# Tuning a minibinder against a pyridoxamine 5'-phosphate oxidase

The binder covers an exposed strand edge and its neighbouring loops on pyridoxamine 5'-phosphate oxidase from Geodermatophilaceae, a surface that mixes hydrophobic patches with charged side chains. Every structure and binding outcome here is a computational prediction, and none comes from an experiment.

Target sequence: MPTTDPDRRHEALVREDCLRLLATTAIGRLAYTQAALPVVRPVSFSLDGDEVLIPATPGSPLLGAVRGSVVAFEADAYDAIARTGWTVTVIGPSRVLGGLPRPDLCLIAVHQGLVRGWRTCAPPLG

Starting binder, 66 residues: MTEQERVFELKDLILKSIDGRGVDEEYLARNGVRLLEAFYFPAENRYLVIVEYEGELYVFNVIRRN

Computed backbone of the complex, before any changes:
């Protein structure tokens, strides 16, 4: 039995819409485990094929924490005037790309495995 | 300046730096943007551009249309 709450207006998005929305923004959050603690970190990102690409500096403790692990990536947008917005979460295995020509750059690739998103709508006029 | 405005300005600078010779590193440098990598994907006429700006790293997908 679904529970309806007029103050909770969320509409699930299909994968295609989630990915289209992700492509409209450039900053998100990477969530991962480091030393047994949840960590959330703002990151620049772009989509490339079936991956989320995130630049990182070598020596960042982030690299060791995400290499070979399942992580979560989230991006969102909110229109404060319309009081509407969206969020998309990508959950997938993460790897650090090798073979880059620069020693001062690493790329993290998060596979777009599980992609979920929701649209937040304004309450009805009452 | 908001992060969204900063990202918009960076993307605009990157678009203006791209011509038939690729990404103009000197143009970016004059605007305080250090180019780290520019990957070109011919099938999509797409650049994947990675820069450092004010100590932060950014990555952009840019499709050039002719």
């Amino acid at each position: 039995m679904p529970t309806t709450d007029p103050d909770r207006r969320h509409e699930a998005l299909v994968r295609e819409d989630c990915l289209r929305l992700l492509a409209t923004t450039a900053i998100g959050r990477l969530a991962y485990t480091q030393a047994a603690l949840p960590v959330v970190r703002p990151v620049s990102f772009s989509l490339d094929g079936d991956e989320v690409l995130i630049p990182a500096t070598p020596g960042s403790p982030l690299l060791g924490a995400v290499r070979g692990s399942v992580v979560a990536f989230e991006a969102d947008a909110y229109d404060a005037i319309a009081r509407t917005g969206w969020t998309v979460t990508v959950i997938g295995p993460s790897r650090v790309l090798g073979g880059l020509p620069r020693p001062d750059l690493c790329l993290i690739a998060v596979h777009q495995g599980l992609v979920r998103g929701w649209r937040t709508c304004a309450p009805p006029l009452g | 300046m908001t992060e969204q405005e900063r990202v918009f300005e960076l993307k605009d600078l990157i678009l203006k730096s791209i011509d038939g010779r690729g990404v103009d590193e000197e143009y970016l440098a004059r605007n305080g943007v250090r180019l780290l990598e520019a990957f070109y994907f011919p099938a999509e006429n797409r650049y994947l551009v990675i820069v450092e700006y004010e100590g932060e790293l950014y990555v952009f997908n840019v499709i050039r249309r002719n």

Initially, the binder's strand 3 runs along target residues S44 to L47, hydrogen bonding to them. Its helix 1 rests on target I27, strand 1 meets the target loop from P101 to L105, and strand 2 reaches target D48 and L107. Mutations always refer to the binder. Each variant is built on and compared with the reference, the best design so far.

## Helix 1 against the target's I27

V7A is predicted to strengthen binding greatly. Alanine keeps the contact that valine made with target I27, while binder Q4 now packs on I27 too and hydrogen bonds to the backbone of target A26 and I27. The smaller side chain probably lets the helix settle closer. This variant becomes the reference.

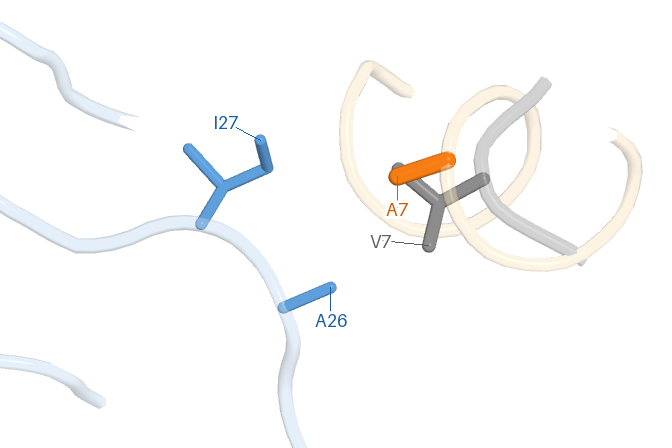
V7A near target A26 and I27, with the old side chain in gray, the new one in orange and target residues in blue. Only one of the repeated predictions is pictured each time, with dashes for its possible hydrogen bonds; the discussion ignores those that don't recur across predictions.

## The face of the binder's sheet

With F41K, the modelled interaction gets stronger. The phenylalanine in strand 1 only grazes target D48, whereas lysine forms a salt bridge with it, a more natural partnership for a carboxylate. Binder L48 also gains packing on target L53. K41 is carried forward.

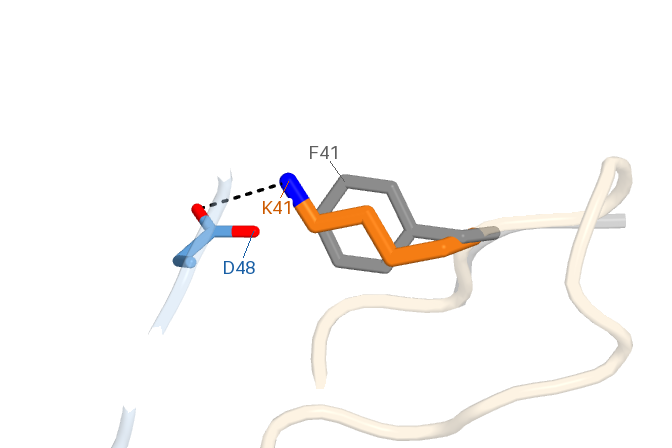
F41K beside target D48.

R46H/F60A is predicted to weaken binding severely, and the variant cannot be placed on the target with confidence. In the reference, binder R46 in strand 2 forms a salt bridge with target D48, and binder F60 in strand 3 brushes target A26 and S46. Histidine is shorter than arginine and mostly uncharged, but either mutation could be responsible. Both are dropped.

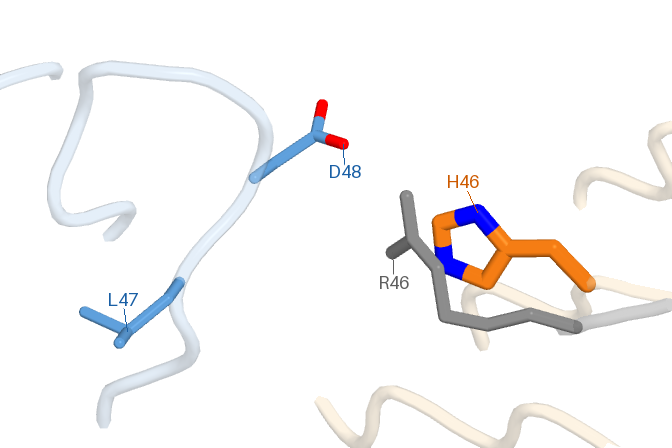
R46H near target L47 and D48, with the variant laid onto the reference's pose.

L48V weakens the modelled interaction. Leucine in strand 2 packs on target L53, but the shorter valine hardly reaches L53 or S46. Binder V59 and N61 also lose their backbone hydrogen bonds to target S46, suggesting that this leucine helps seat the neighbouring strand. It stays.

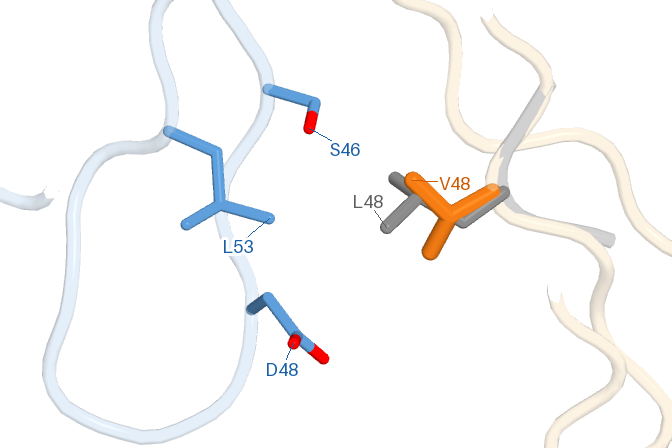
L48V with target S46, D48 and L53.

I50V leaves predicted binding about the same. Isoleucine in strand 2 touches target L105 and L107, and valine keeps only L105. Binder E37 picks up contact with L105, which may compensate. The reference is unchanged.

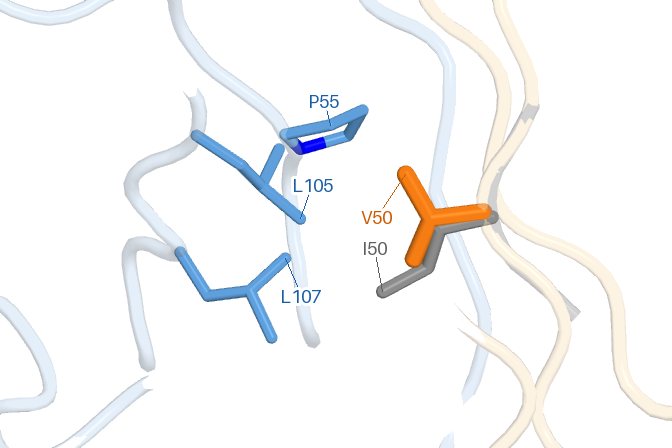
I50V among target P55, L105 and L107.

## The helix tip and the strand edge

For E3K, the modelled interaction is essentially unchanged. Both side chains lie against target I27, and binder Q4 gains a hydrogen bond to target T25. The contact at position 3 probably uses the side chain's hydrocarbon portion, making its charge unimportant. E3 is retained.

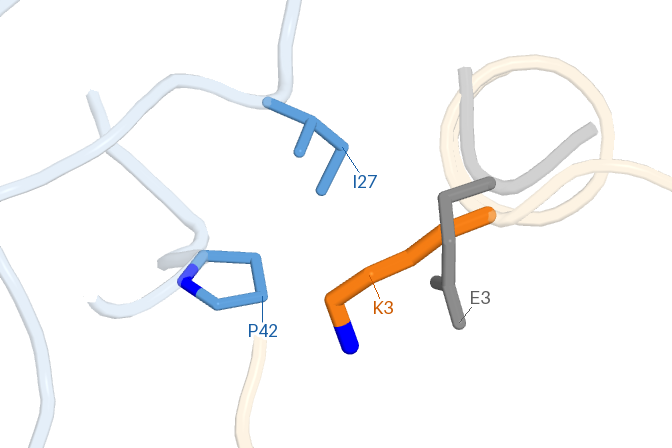
E3K near target I27 and P42.

R46Q is predicted to weaken binding. Neutral glutamine loses arginine's salt bridge to target D48 and finds no lasting partner. The backbone hydrogen bonds from binder V59 and N61 to target S46 also disappear, although N61 makes another kind of hydrogen bond to S46. Tested alone, this mutation suggests that R46 helps hold the strands together, and the arginine stays.

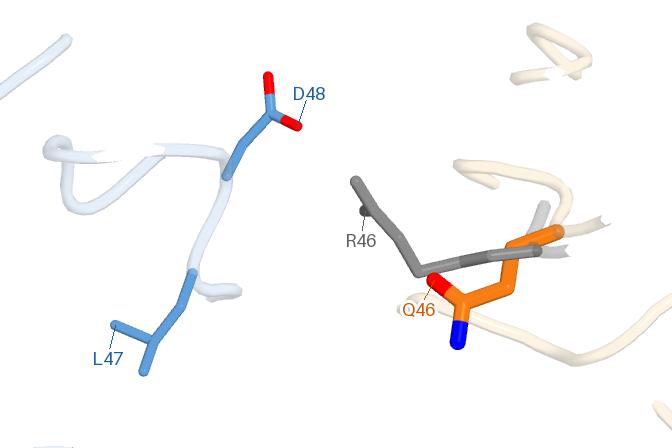
R46Q beside target L47 and D48.

The modelled interaction gets much weaker with N61V. Valine preserves this strand 3 position's backbone hydrogen bond to target S46 and packs on that residue, but its nonpolar side chain cannot replace asparagine's hydrogen bond to the backbone of target L47. The salt bridge between binder R34 and target D104 is lost too. New packing on the target's L100, P101 and L105 does not appear to compensate, and N61 is kept.

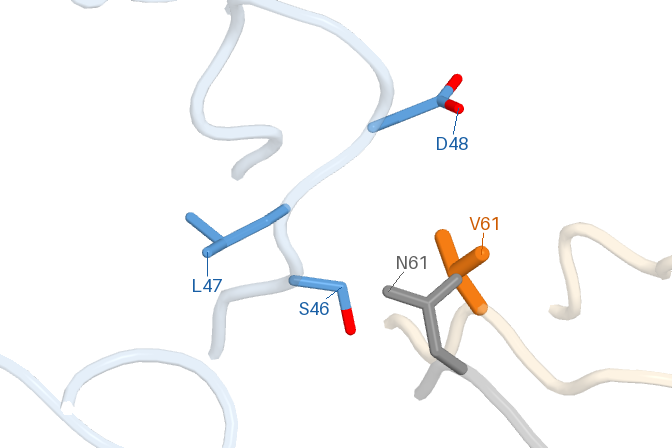
N61V with target S46, L47 and D48.

## Side chains over the target's sheet and loop

L48F is predicted to weaken binding. Where leucine packs on target L53, phenylalanine also touches S46, L47 and D48, so lost contacts do not explain the result. The ring may crowd this partly polar spot. With valine also unfavourable, leucine seems the best fit of those tried, and it remains.

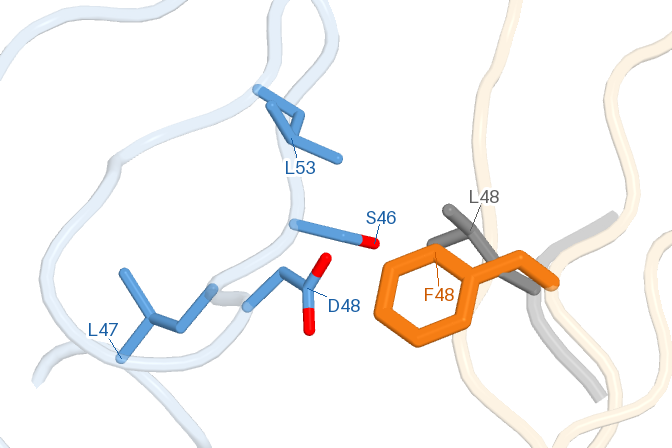
L48F against target S46, L47, D48 and L53.

L36Y/V59A sharply weakens the modelled interaction. In strand 1, tyrosine keeps leucine's contacts with target R102 and L105 and adds D104. In strand 3, alanine retains the backbone hydrogen bonds to target S44 and S46 and the contact with P55, but loses valine's packing on F45 and S46. Binder L48 and I50 also lose touch with target L53 and L107, respectively. An underfilled centre is a plausible cause, though the tyrosine may contribute. Neither mutation is kept.

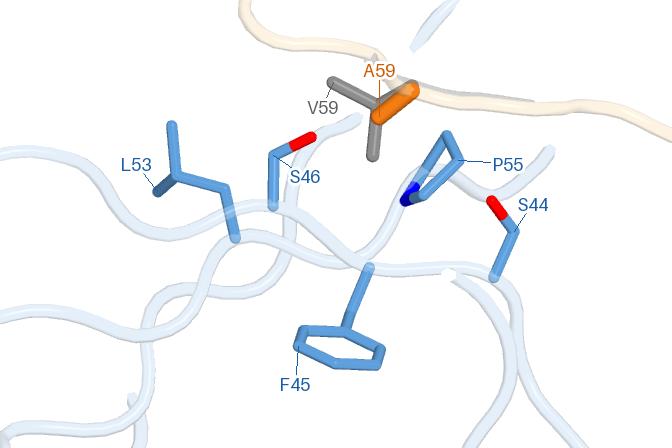
V59A with target S44, F45, S46, L53 and P55.

K41E is predicted to make binding far weaker. Lysine's salt bridge to target D48 vanishes, and glutamate makes no stable target contact. It probably repels the aspartate, which fits the earlier gain from placing a positive charge here. K41 stays.

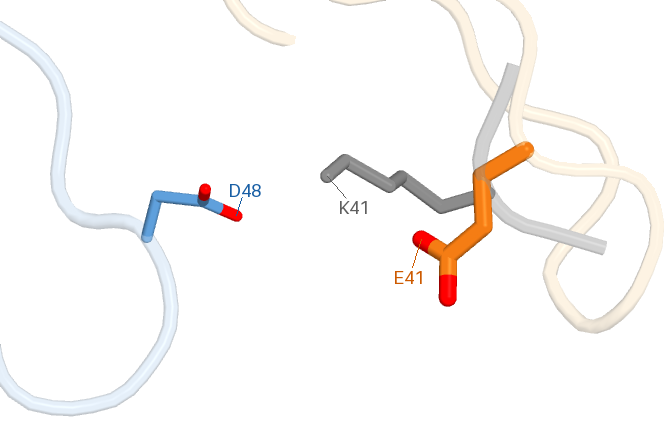
K41E near target D48.

## Strand 3 and its surroundings

R34N/V59I makes little difference to predicted binding. Asparagine in strand 1 gives up arginine's salt bridge to target D104, but also removes a positive charge close to target R102. Isoleucine keeps valine's contacts and extends its packing to target S44 and L53, while binder L48 loses contact with L53. The effects may cancel or may each be small. The reference stands.

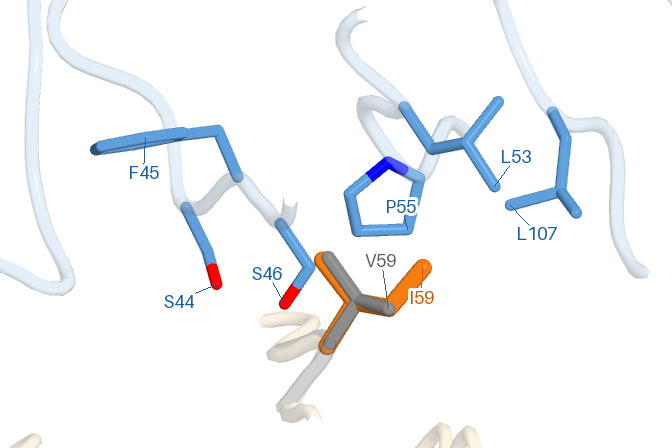
V59I among target S44, F45, S46, L53, P55 and L107.

With L15Q/V59I, the modelled interaction gets stronger. Position 15 in helix 1 has no persistent target contact as either leucine or glutamine. Isoleucine again reaches target L53 in place of binder L48, and binder F60 gains a backbone hydrogen bond to target S46. Better filling of the hydrophobic patch is plausible, but the previous variant shares these features without a gain, so L15Q may matter indirectly. Neither mutation is tested alone, and both enter the reference.

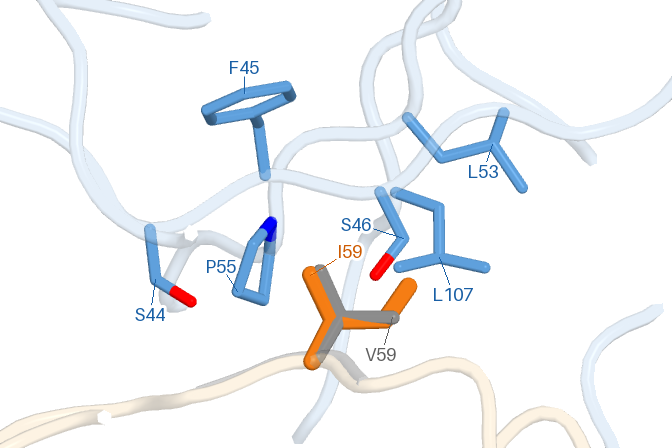
V59I, from the L15Q/V59I variant, with target S44, F45, S46, L53, P55 and L107.

Y58F has no appreciable effect on the modelled interaction. Either ring packs on target S44 from strand 3, so the tyrosine hydroxyl appears dispensable. Y58 remains in place.

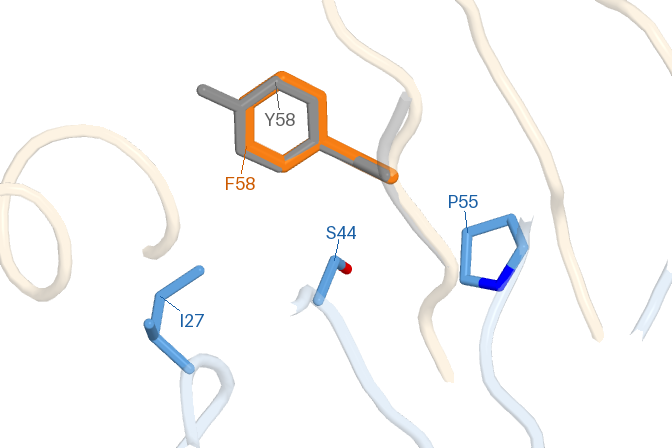
Y58F near target I27, S44 and P55.

## The rim of the interface

Predicted binding holds steady with E3R. In the current reference, glutamate only skims target I27 and P42. Arginine packs on I27, but binder F8 loses its contact with target T24. As with lysine, a positive charge here brings no evident benefit, and it is not adopted.

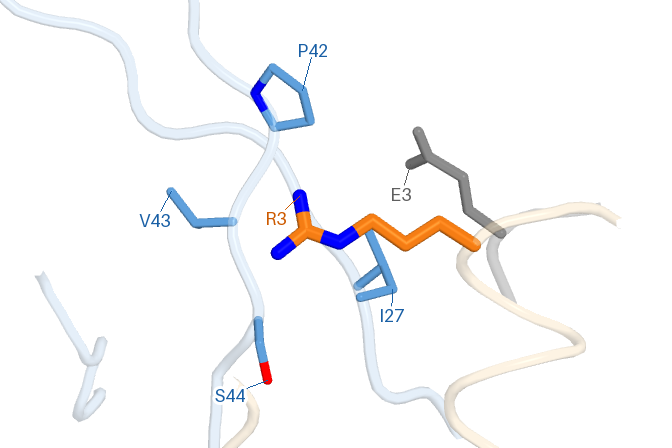
E3R with target I27, P42, V43 and S44.

R34E/Y58F leaves the modelled interaction about as strong as before. Glutamate trades arginine's salt bridge to target D104 for one to target R102, and phenylalanine still packs on target S44. Since Y58F alone is neutral, the charge reversal seems neutral too, probably because the loop offers a partner of either sign. The reference does not change.

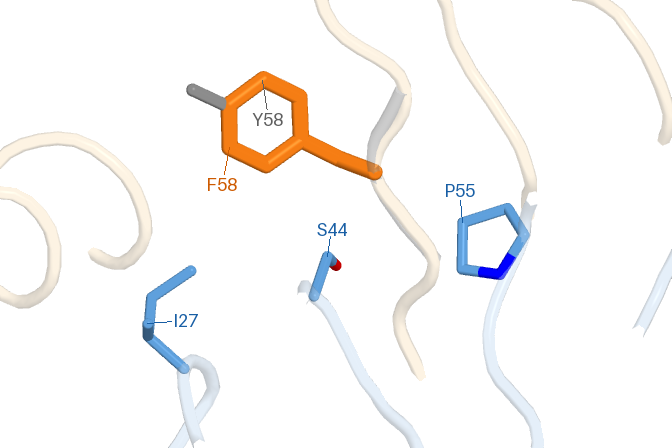
Y58F, from the R34E/Y58F variant, beside target I27, S44 and P55.

## What this target wants

The best design overall is V7A/F41K/L15Q/V59I. It has a confidently modelled interface and is predicted to bind much more strongly than the starting binder.

Final sequence: MTEQERAFELKDLIQKSIDGRGVDEEYLARNGVRLLEAFYKPAENRYLVIVEYEGELYIFNVIRRN

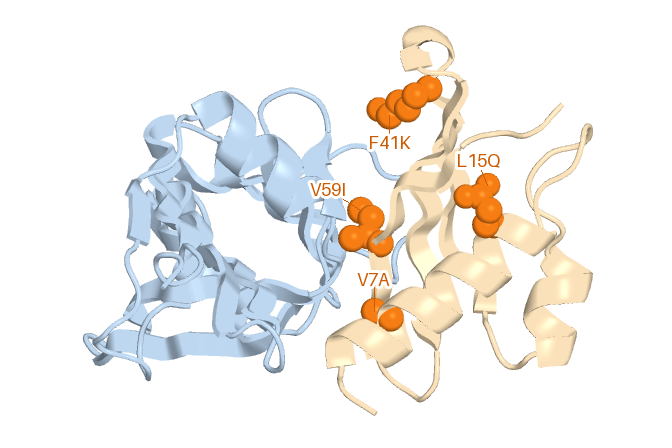
The final complex, with the target in pale blue, the binder in pale orange and side chains that differ from the start as orange spheres.

The predictions favor a binder whose strand 3 pairs with the target's strand edge, through backbone hydrogen bonds from positions 59 to 61 and an asparagine at 61 that reaches the backbone of target L47. They favor positive side chains at binder positions 41 and 46, both facing target D48, and a small residue at position 7, which seems to let binder Q4 engage target A26 and I27.

The hydrophobic patch around target F45, L53 and P55 appears to suit isoleucine or valine at binder position 59, with leucine nearby at 48. Binder positions 3, 34, 50 and 58 tolerate the substitutions tried.

The models argue against an acid at binder position 41, a neutral replacement for binder R46, valine at 61, and either shrinking or enlarging binder L48. The pairs R46H/F60A and L36Y/V59A are also best avoided, though their individual shares in the predicted losses remain unresolved.